# Minibinder design against a Xanthomonas TIR domain

The binder covered a helix of the target, a TIR domain-containing protein from Xanthomonas, together with neighbouring loops. This surface mixed hydrophobic side chains with polar groups and exposed backbone.

Target sequence: MTKKRAFISFDYHHDEGAKTMLAGQAKLPDSPFDFKDNSVDEHLTGDWQEKVKRRMDNVDVVIVLCGQHTHTAMGVAAELRIAKEKNKPYFLLAAYSDKTCTKPTSASETDKLYNWTWDNLKILIGGGR

Starting binder, 83 residues: SDEFFEAFLRQDFSESEAEFLRQMYIVRKAIEDGSDKKDAKKKFLKAMREFDPGELLSIFERVKRTSETAKEVLMDYFEEIFQ

Structure prediction before any mutation:
Amino acid sequence: MTKKRAFISFDYHHDEGAKTMLAGQAKLPDSPFDFKDNSVDEHLTGDWQEKVKRRMDNVDVVIVLCGQHTHTAMGVAAELRIAKEKNKPYFLLAAYSDKTCTKPTSASETDKLYNWTWDNLKILIGGGR
Amino acid sequence: SDEFFEAFLRQDFSESEAEFLRQMYIVRKAIEDGSDKKDAKKKFLKAMREFDPGELLSIFERVKRTSETAKEVLMDYFEEIFQ
């Protein structure tokens, strides 16, 4: 399977460790996806959303890493909203198996929060929902 | 030191969790020593694959309960293995 290019949306202030783990897993030989420095570390300028839109044009899927505070992460909410507007495939992963994880405010009740397992990751990257 | 590392592993890690951390330490030592890391890296990847991705992150989060510095060091080691 050709690796899919992924945009990773995550709460920079709380979940940087989860993003690092996902990036490391992308480099495993059997990983279904590739990660190129497309993640947004900080939402600083008035044109940052336009930069996000352009980066999303260059990826195949958006991965939303959901941690304990993601419901308060305005940047993640905006990035998911942009993905929806552009009709980009996306999915939400629970970053922690032993903690309650939350969805960004732009997620709908039908947006499932998937456990972060190899089986789920392979299905989700492949387009299964 | 090795003594501190083994004392650290005694903190409520399962045998498979401790093996993952031990193999990561071995790869890191090979990198520091300039040794051939090829065999050590293969063993590390095998140990890593026993876990779902979310479980691996949980291991590092439990390290944080002991020391935020220890978690940061181990995450840096993890990241360096893949560079």

Binder helices 4 and 5 lay against the target stretch from G17 to L28, while the start of helix 4 and the loop before it met target W116, T117 and W118. All structures and outcomes here were computed, and none was tested experimentally. Each variant was made by mutating the current lead, initially the starting binder, and was compared with it.

## 1. P53K

P53K was predicted to weaken binding. At the start of helix 4, P53 had nestled against target Q25, W116, T117 and W118, whereas the lysine variant could not be placed with confidence. A long, charged side chain probably suited this niche less than proline's compact ring.

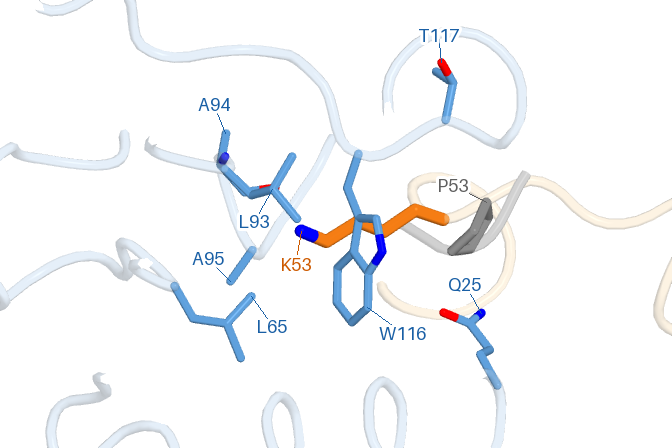
P53K laid onto the lead's pose near target Q25, W116 and T117, with the old side chain gray, the new one orange and target residues blue. Each close-up shows one of several predicted models, with close polar atoms joined by dashes; the description keeps to bonds found in a majority of the models.

## 2. F51Q/P53H

The F51Q/P53H pair was predicted to be deleterious. Binder loop residue F51 had only grazed target W118, and no reliable binding arrangement emerged for the variant. Losing the proline's packing may have contributed, but the two effects were not separated.

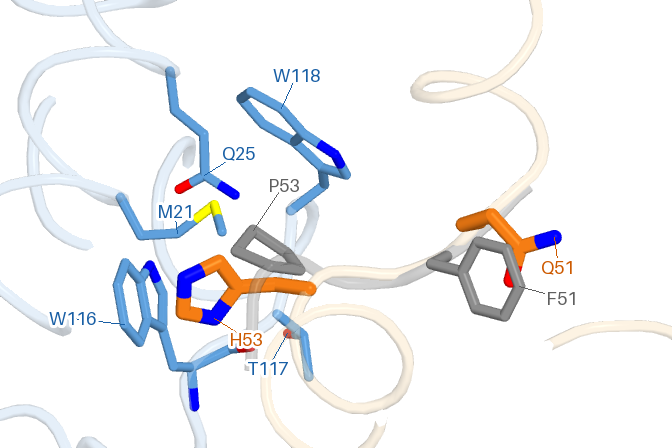
F51Q/P53H laid onto the lead's pose near target Q25, W116 and W118.

## 3. P53V/L56I

Weaker binding was predicted for P53V/L56I. L56, on binder helix 4, had rested against target M21. Both replacements were hydrophobic, yet the binder's placement became uncertain, perhaps because beta-branched side chains sit poorly in helices.

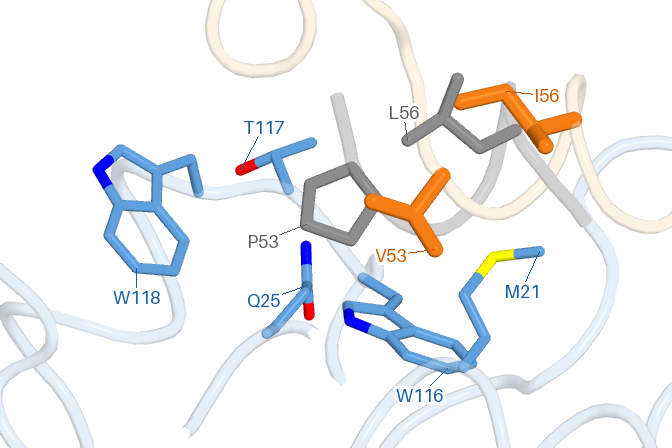
P53V/L56I with target M21, Q25 and W116.

## 4. F82Q

F82Q was predicted to be deleterious. Near the end of helix 5, F82 had covered target G24, K27 and L28. Glutamine left the docking in doubt, suggesting that a polar amide could not replace that flat, nonpolar face.

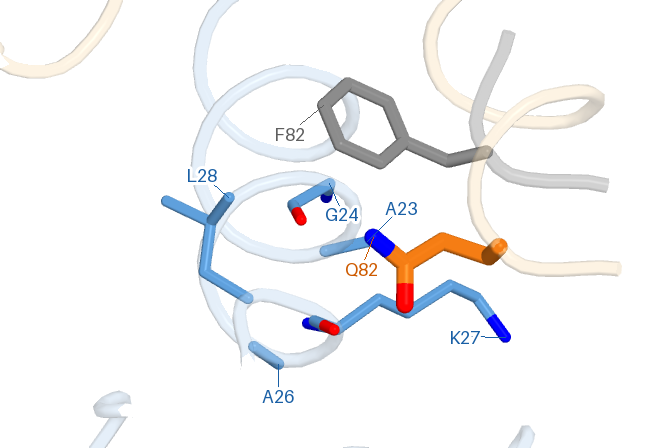
F82Q beside target G24, K27 and L28.

## 5. F82Y

F82Y was predicted to weaken binding. Tyrosine kept the ring that had lain against target G24, K27 and L28, but gave no dependable complex. Its added hydroxyl may have been hard to accommodate.

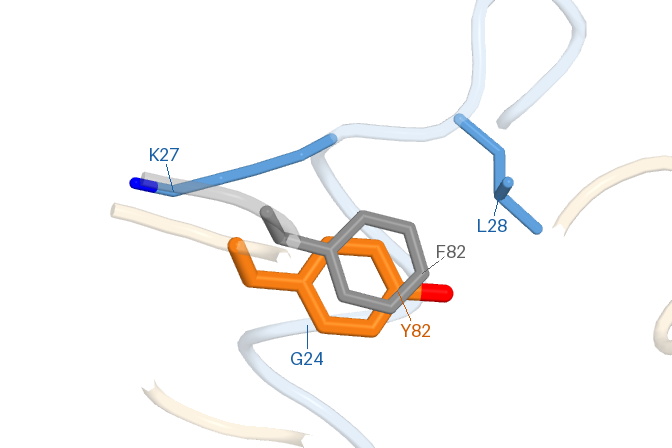
F82Y beside target G24, K27 and L28.

## 6. F51I/F78L

Together, F51I/F78L were predicted to be neutral and were not kept. On helix 5, L78 retained phenylalanine's contact with target M21 but lost G24. The backbones of binder I51 and F82 gained hydrogen bonds to target W118 and K27, respectively, possibly offsetting the lost packing.

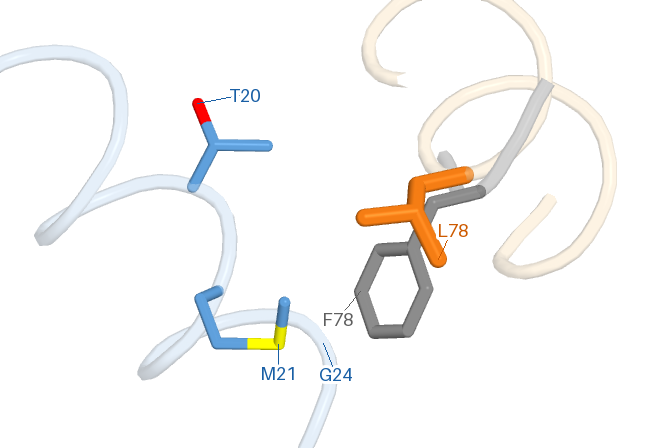
F78L with target T20, M21 and G24.

## 7. F78M

For F78M, the predicted effect was deleterious. The ring had sat against target M21 and G24, and with methionine the binder had no well-defined placement. Since leucine had been tolerated alongside F51I, flexibility was a likelier cause than loss of the ring alone.

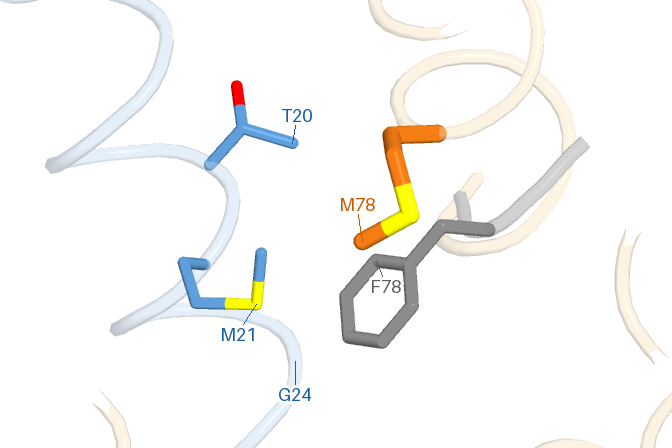
F78M with target T20, M21 and G24.

## 8. F78W

F78W was predicted to strengthen binding and became the current lead. Where phenylalanine had met target M21 and G24, tryptophan contacted T20, M21 and Q25 and hydrogen-bonded to the T20 backbone. The indole probably helped by combining a broad face with an NH donor. Elsewhere, binder S58 gained a hydrogen bond to target S97.

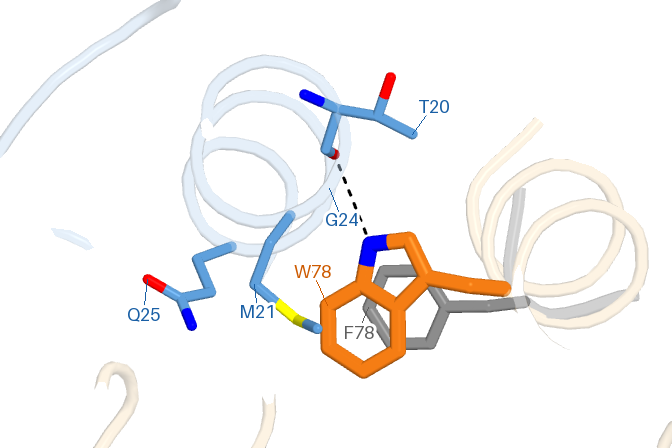
F78W with target T20, M21, G24 and Q25.

## 9. L56M/F82Y

L56M/F82Y was predicted to be strongly deleterious. It altered side chains that had touched target M21 and the G24, K27 and L28 patch, and no trustworthy pose remained. F82Y had been unfavourable in the starting binder, but the share due to L56M was unknown.

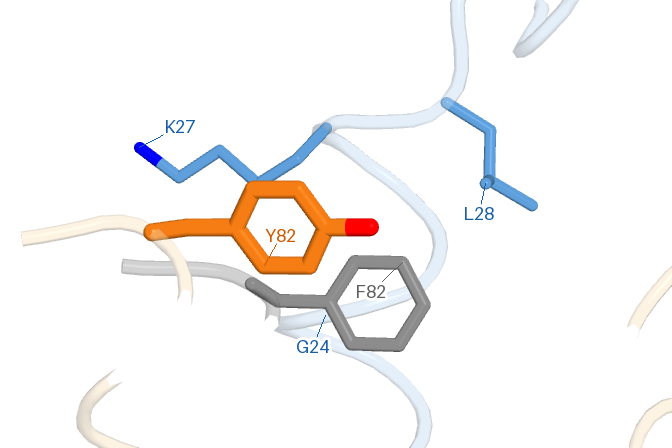
F82Y near target G24, K27 and L28.

## 10. G54I/S58E

G54I/S58E was predicted to weaken binding. On helix 4, I54 preserved glycine's backbone hydrogen bond with target W116 and added packing against A95, Y96, S97 and W116. S58 had hydrogen-bonded to target S97 and D98; E58 kept the former bond but put a negative charge near D98. Repulsion, or strain from isoleucine, may have outweighed the gains, which included a salt bridge from binder R65 to target D98.

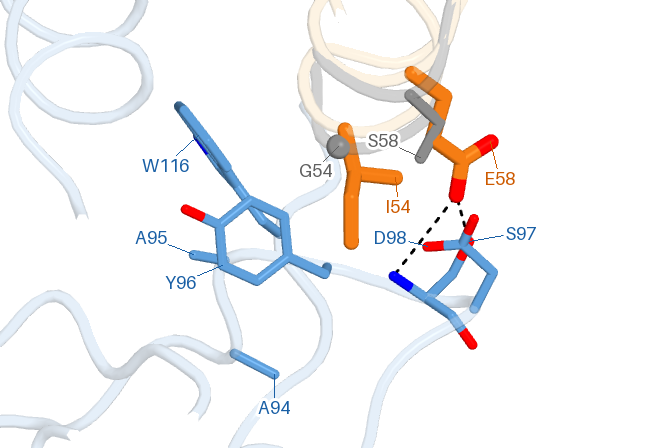
G54I/S58E with target Y96, S97, D98 and W116.

## 11. F51Q

On its own, F51Q was predicted to be deleterious. In the current lead, the F51 backbone hydrogen-bonded to target W118, but the variant could not be positioned reliably. A backbone contact did not explain this side-chain preference, though a hydrophobic residue may have supported the binder's loop.

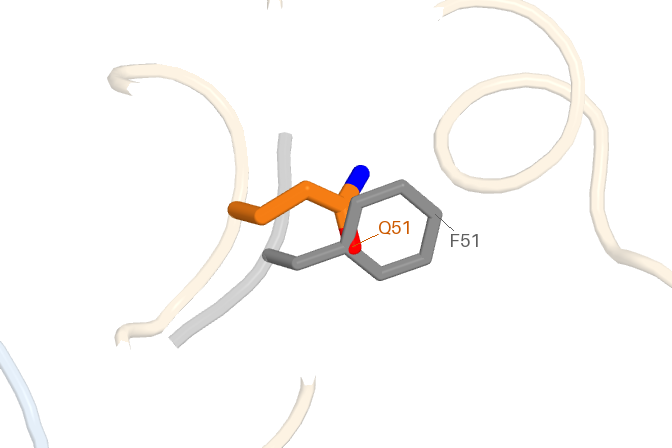
F51Q, with no target residue close enough to draw.

## 12. L56Q/L57N

L56Q/L57N was predicted to strengthen binding greatly and was carried forward. Q56 traded leucine's contact with target M21 for a hydrogen bond to Q25. Next to it on helix 4, L57 had touched target A18, M21, A95 and Y96; N57 kept A18 and M21, reached W116 and hydrogen-bonded to the A95 backbone.

The binder's P53 backbone also bonded to target Q25, and binder E61 and M75 reached target Y96 and M21, respectively. Binder R49 lost contact with target W118, and binder S58 its bond to target D98. The amides plausibly satisfied polar groups that leucine could not, although neither mutation was tested alone.

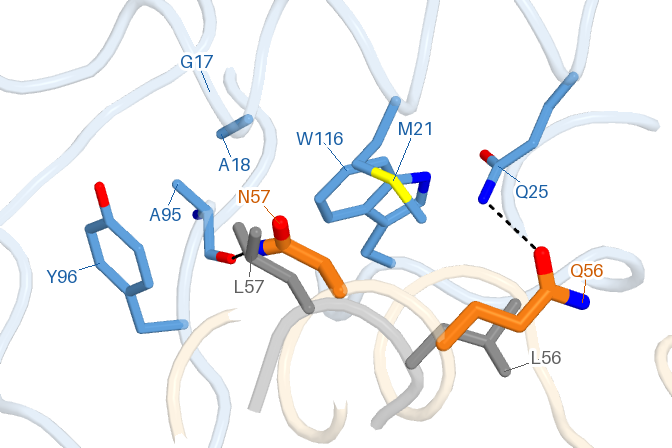
L56Q/L57N with target A18, M21, Q25, A95 and W116.

## 13. K71Y

K71Y was predicted to be beneficial and joined the current lead. On helix 5, lysine had made no consistent target contact, and tyrosine only brushed target G17. So slight a contact did not explain the gain.

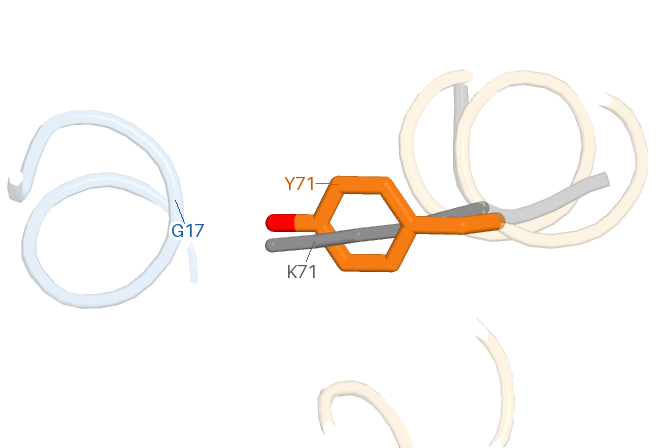
K71Y near target G17.

## 14. D52Q/S58K

Stronger binding was predicted for D52Q/S58K, and both mutations were kept. Like aspartate, Q52 in the binder loop lay against target T117 and hydrogen-bonded to the W118 backbone. K58 gave up serine's bond to target S97 and settled against D98. Charge complementarity would fit both this result and the earlier S58E variant, but neither isolated position 58.

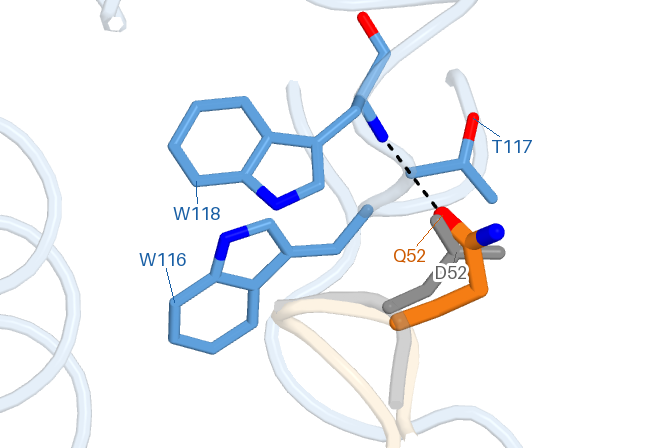
D52Q beside target W116, T117 and W118.

## 15. S16K

S16K was predicted to be neutral and was not adopted. Neither residue at this helix 2 position engaged the target consistently. Binder W78 gained a hydrogen bond to the target M21 backbone, without evident benefit.

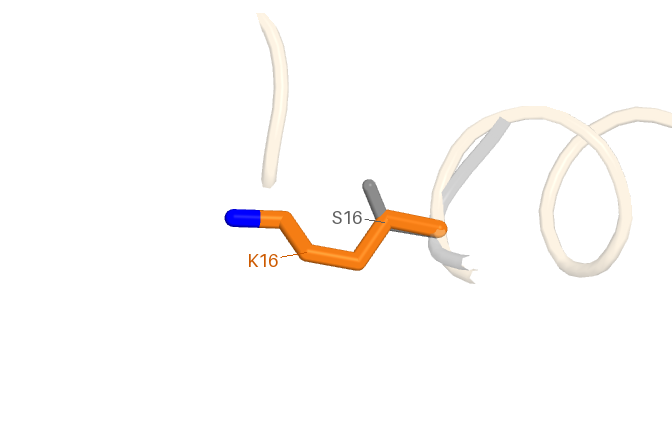
S16K, with no target residue near enough to show.

## 16. R49K

The prediction for R49K was neutral, so the current lead stood. On helix 3, arginine had formed a salt bridge with target D30, whereas lysine found no lasting partner. That bridge apparently contributed little.

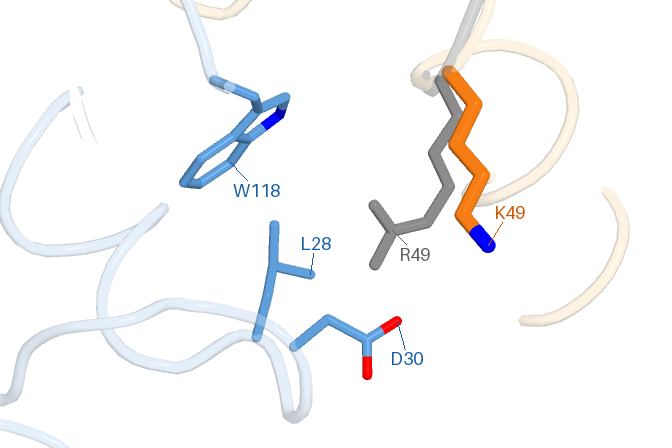
R49K with target L28, D30 and W118.

## 17. W78Y

W78Y was predicted to weaken binding, so tryptophan stayed. Tyrosine still contacted target T20, M21 and G24, but lost the packing against Q25 and hydrogen-bonded to the M21 and Q25 backbones instead of T20. Those bonds seemingly could not replace the fit of the larger indole.

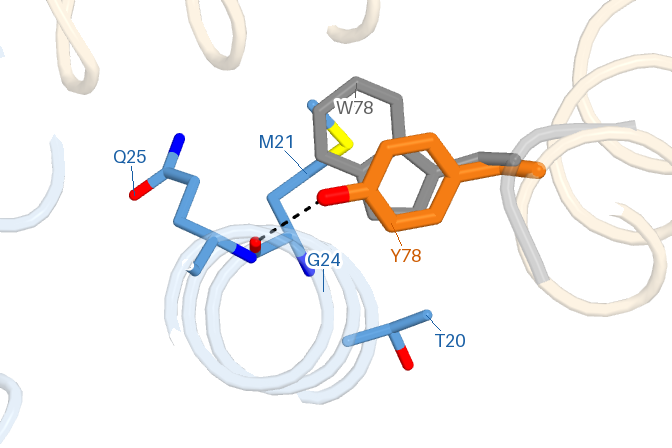
W78Y with target T20, M21, G24 and Q25.

## The final design and what the target wanted

The best design was variant 14, which carried D52Q/L56Q/L57N/S58K/K71Y/F78W. It had a confidently modelled interface and was predicted to bind far better than the starting binder.

Final sequence: SDEFFEAFLRQDFSESEAEFLRQMYIVRKAIEDGSDKKDAKKKFLKAMREFQPGEQNKIFERVKRTSETAYEVLMDYWEEIFQ

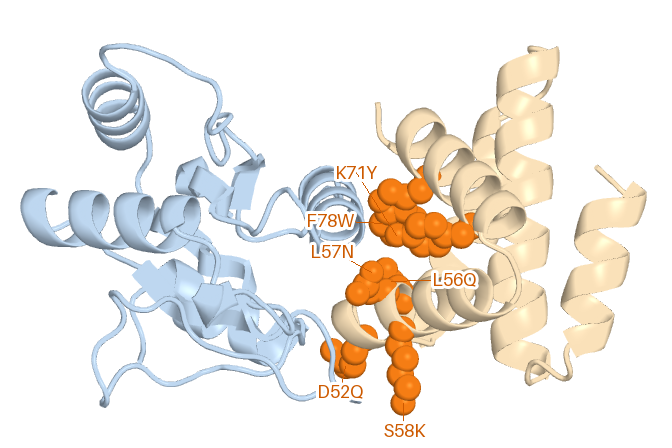
The final complex, with the target pale blue, the binder pale orange and side chains that differ from the start as orange spheres.

Along the target helix, the predictions favoured tryptophan at binder position 78, covering target T20 to Q25, and phenylalanine at 82, over target G24, K27 and L28. On binder helix 4, they favoured compact proline at 53 and the amide pair Q56/N57, bonded to target Q25 and the A95 backbone. They also favoured binder Q52 together with a positive K58 beside target D98, a hydrophobic residue at 51 and, for unclear reasons, tyrosine at 71.

The predictions argued against lysine at binder position 53, glutamine at 51, methionine or tyrosine at 78, and glutamine or tyrosine at 82. They also disfavoured a bulky residue at 54 combined with an acidic one at 58 facing target D98.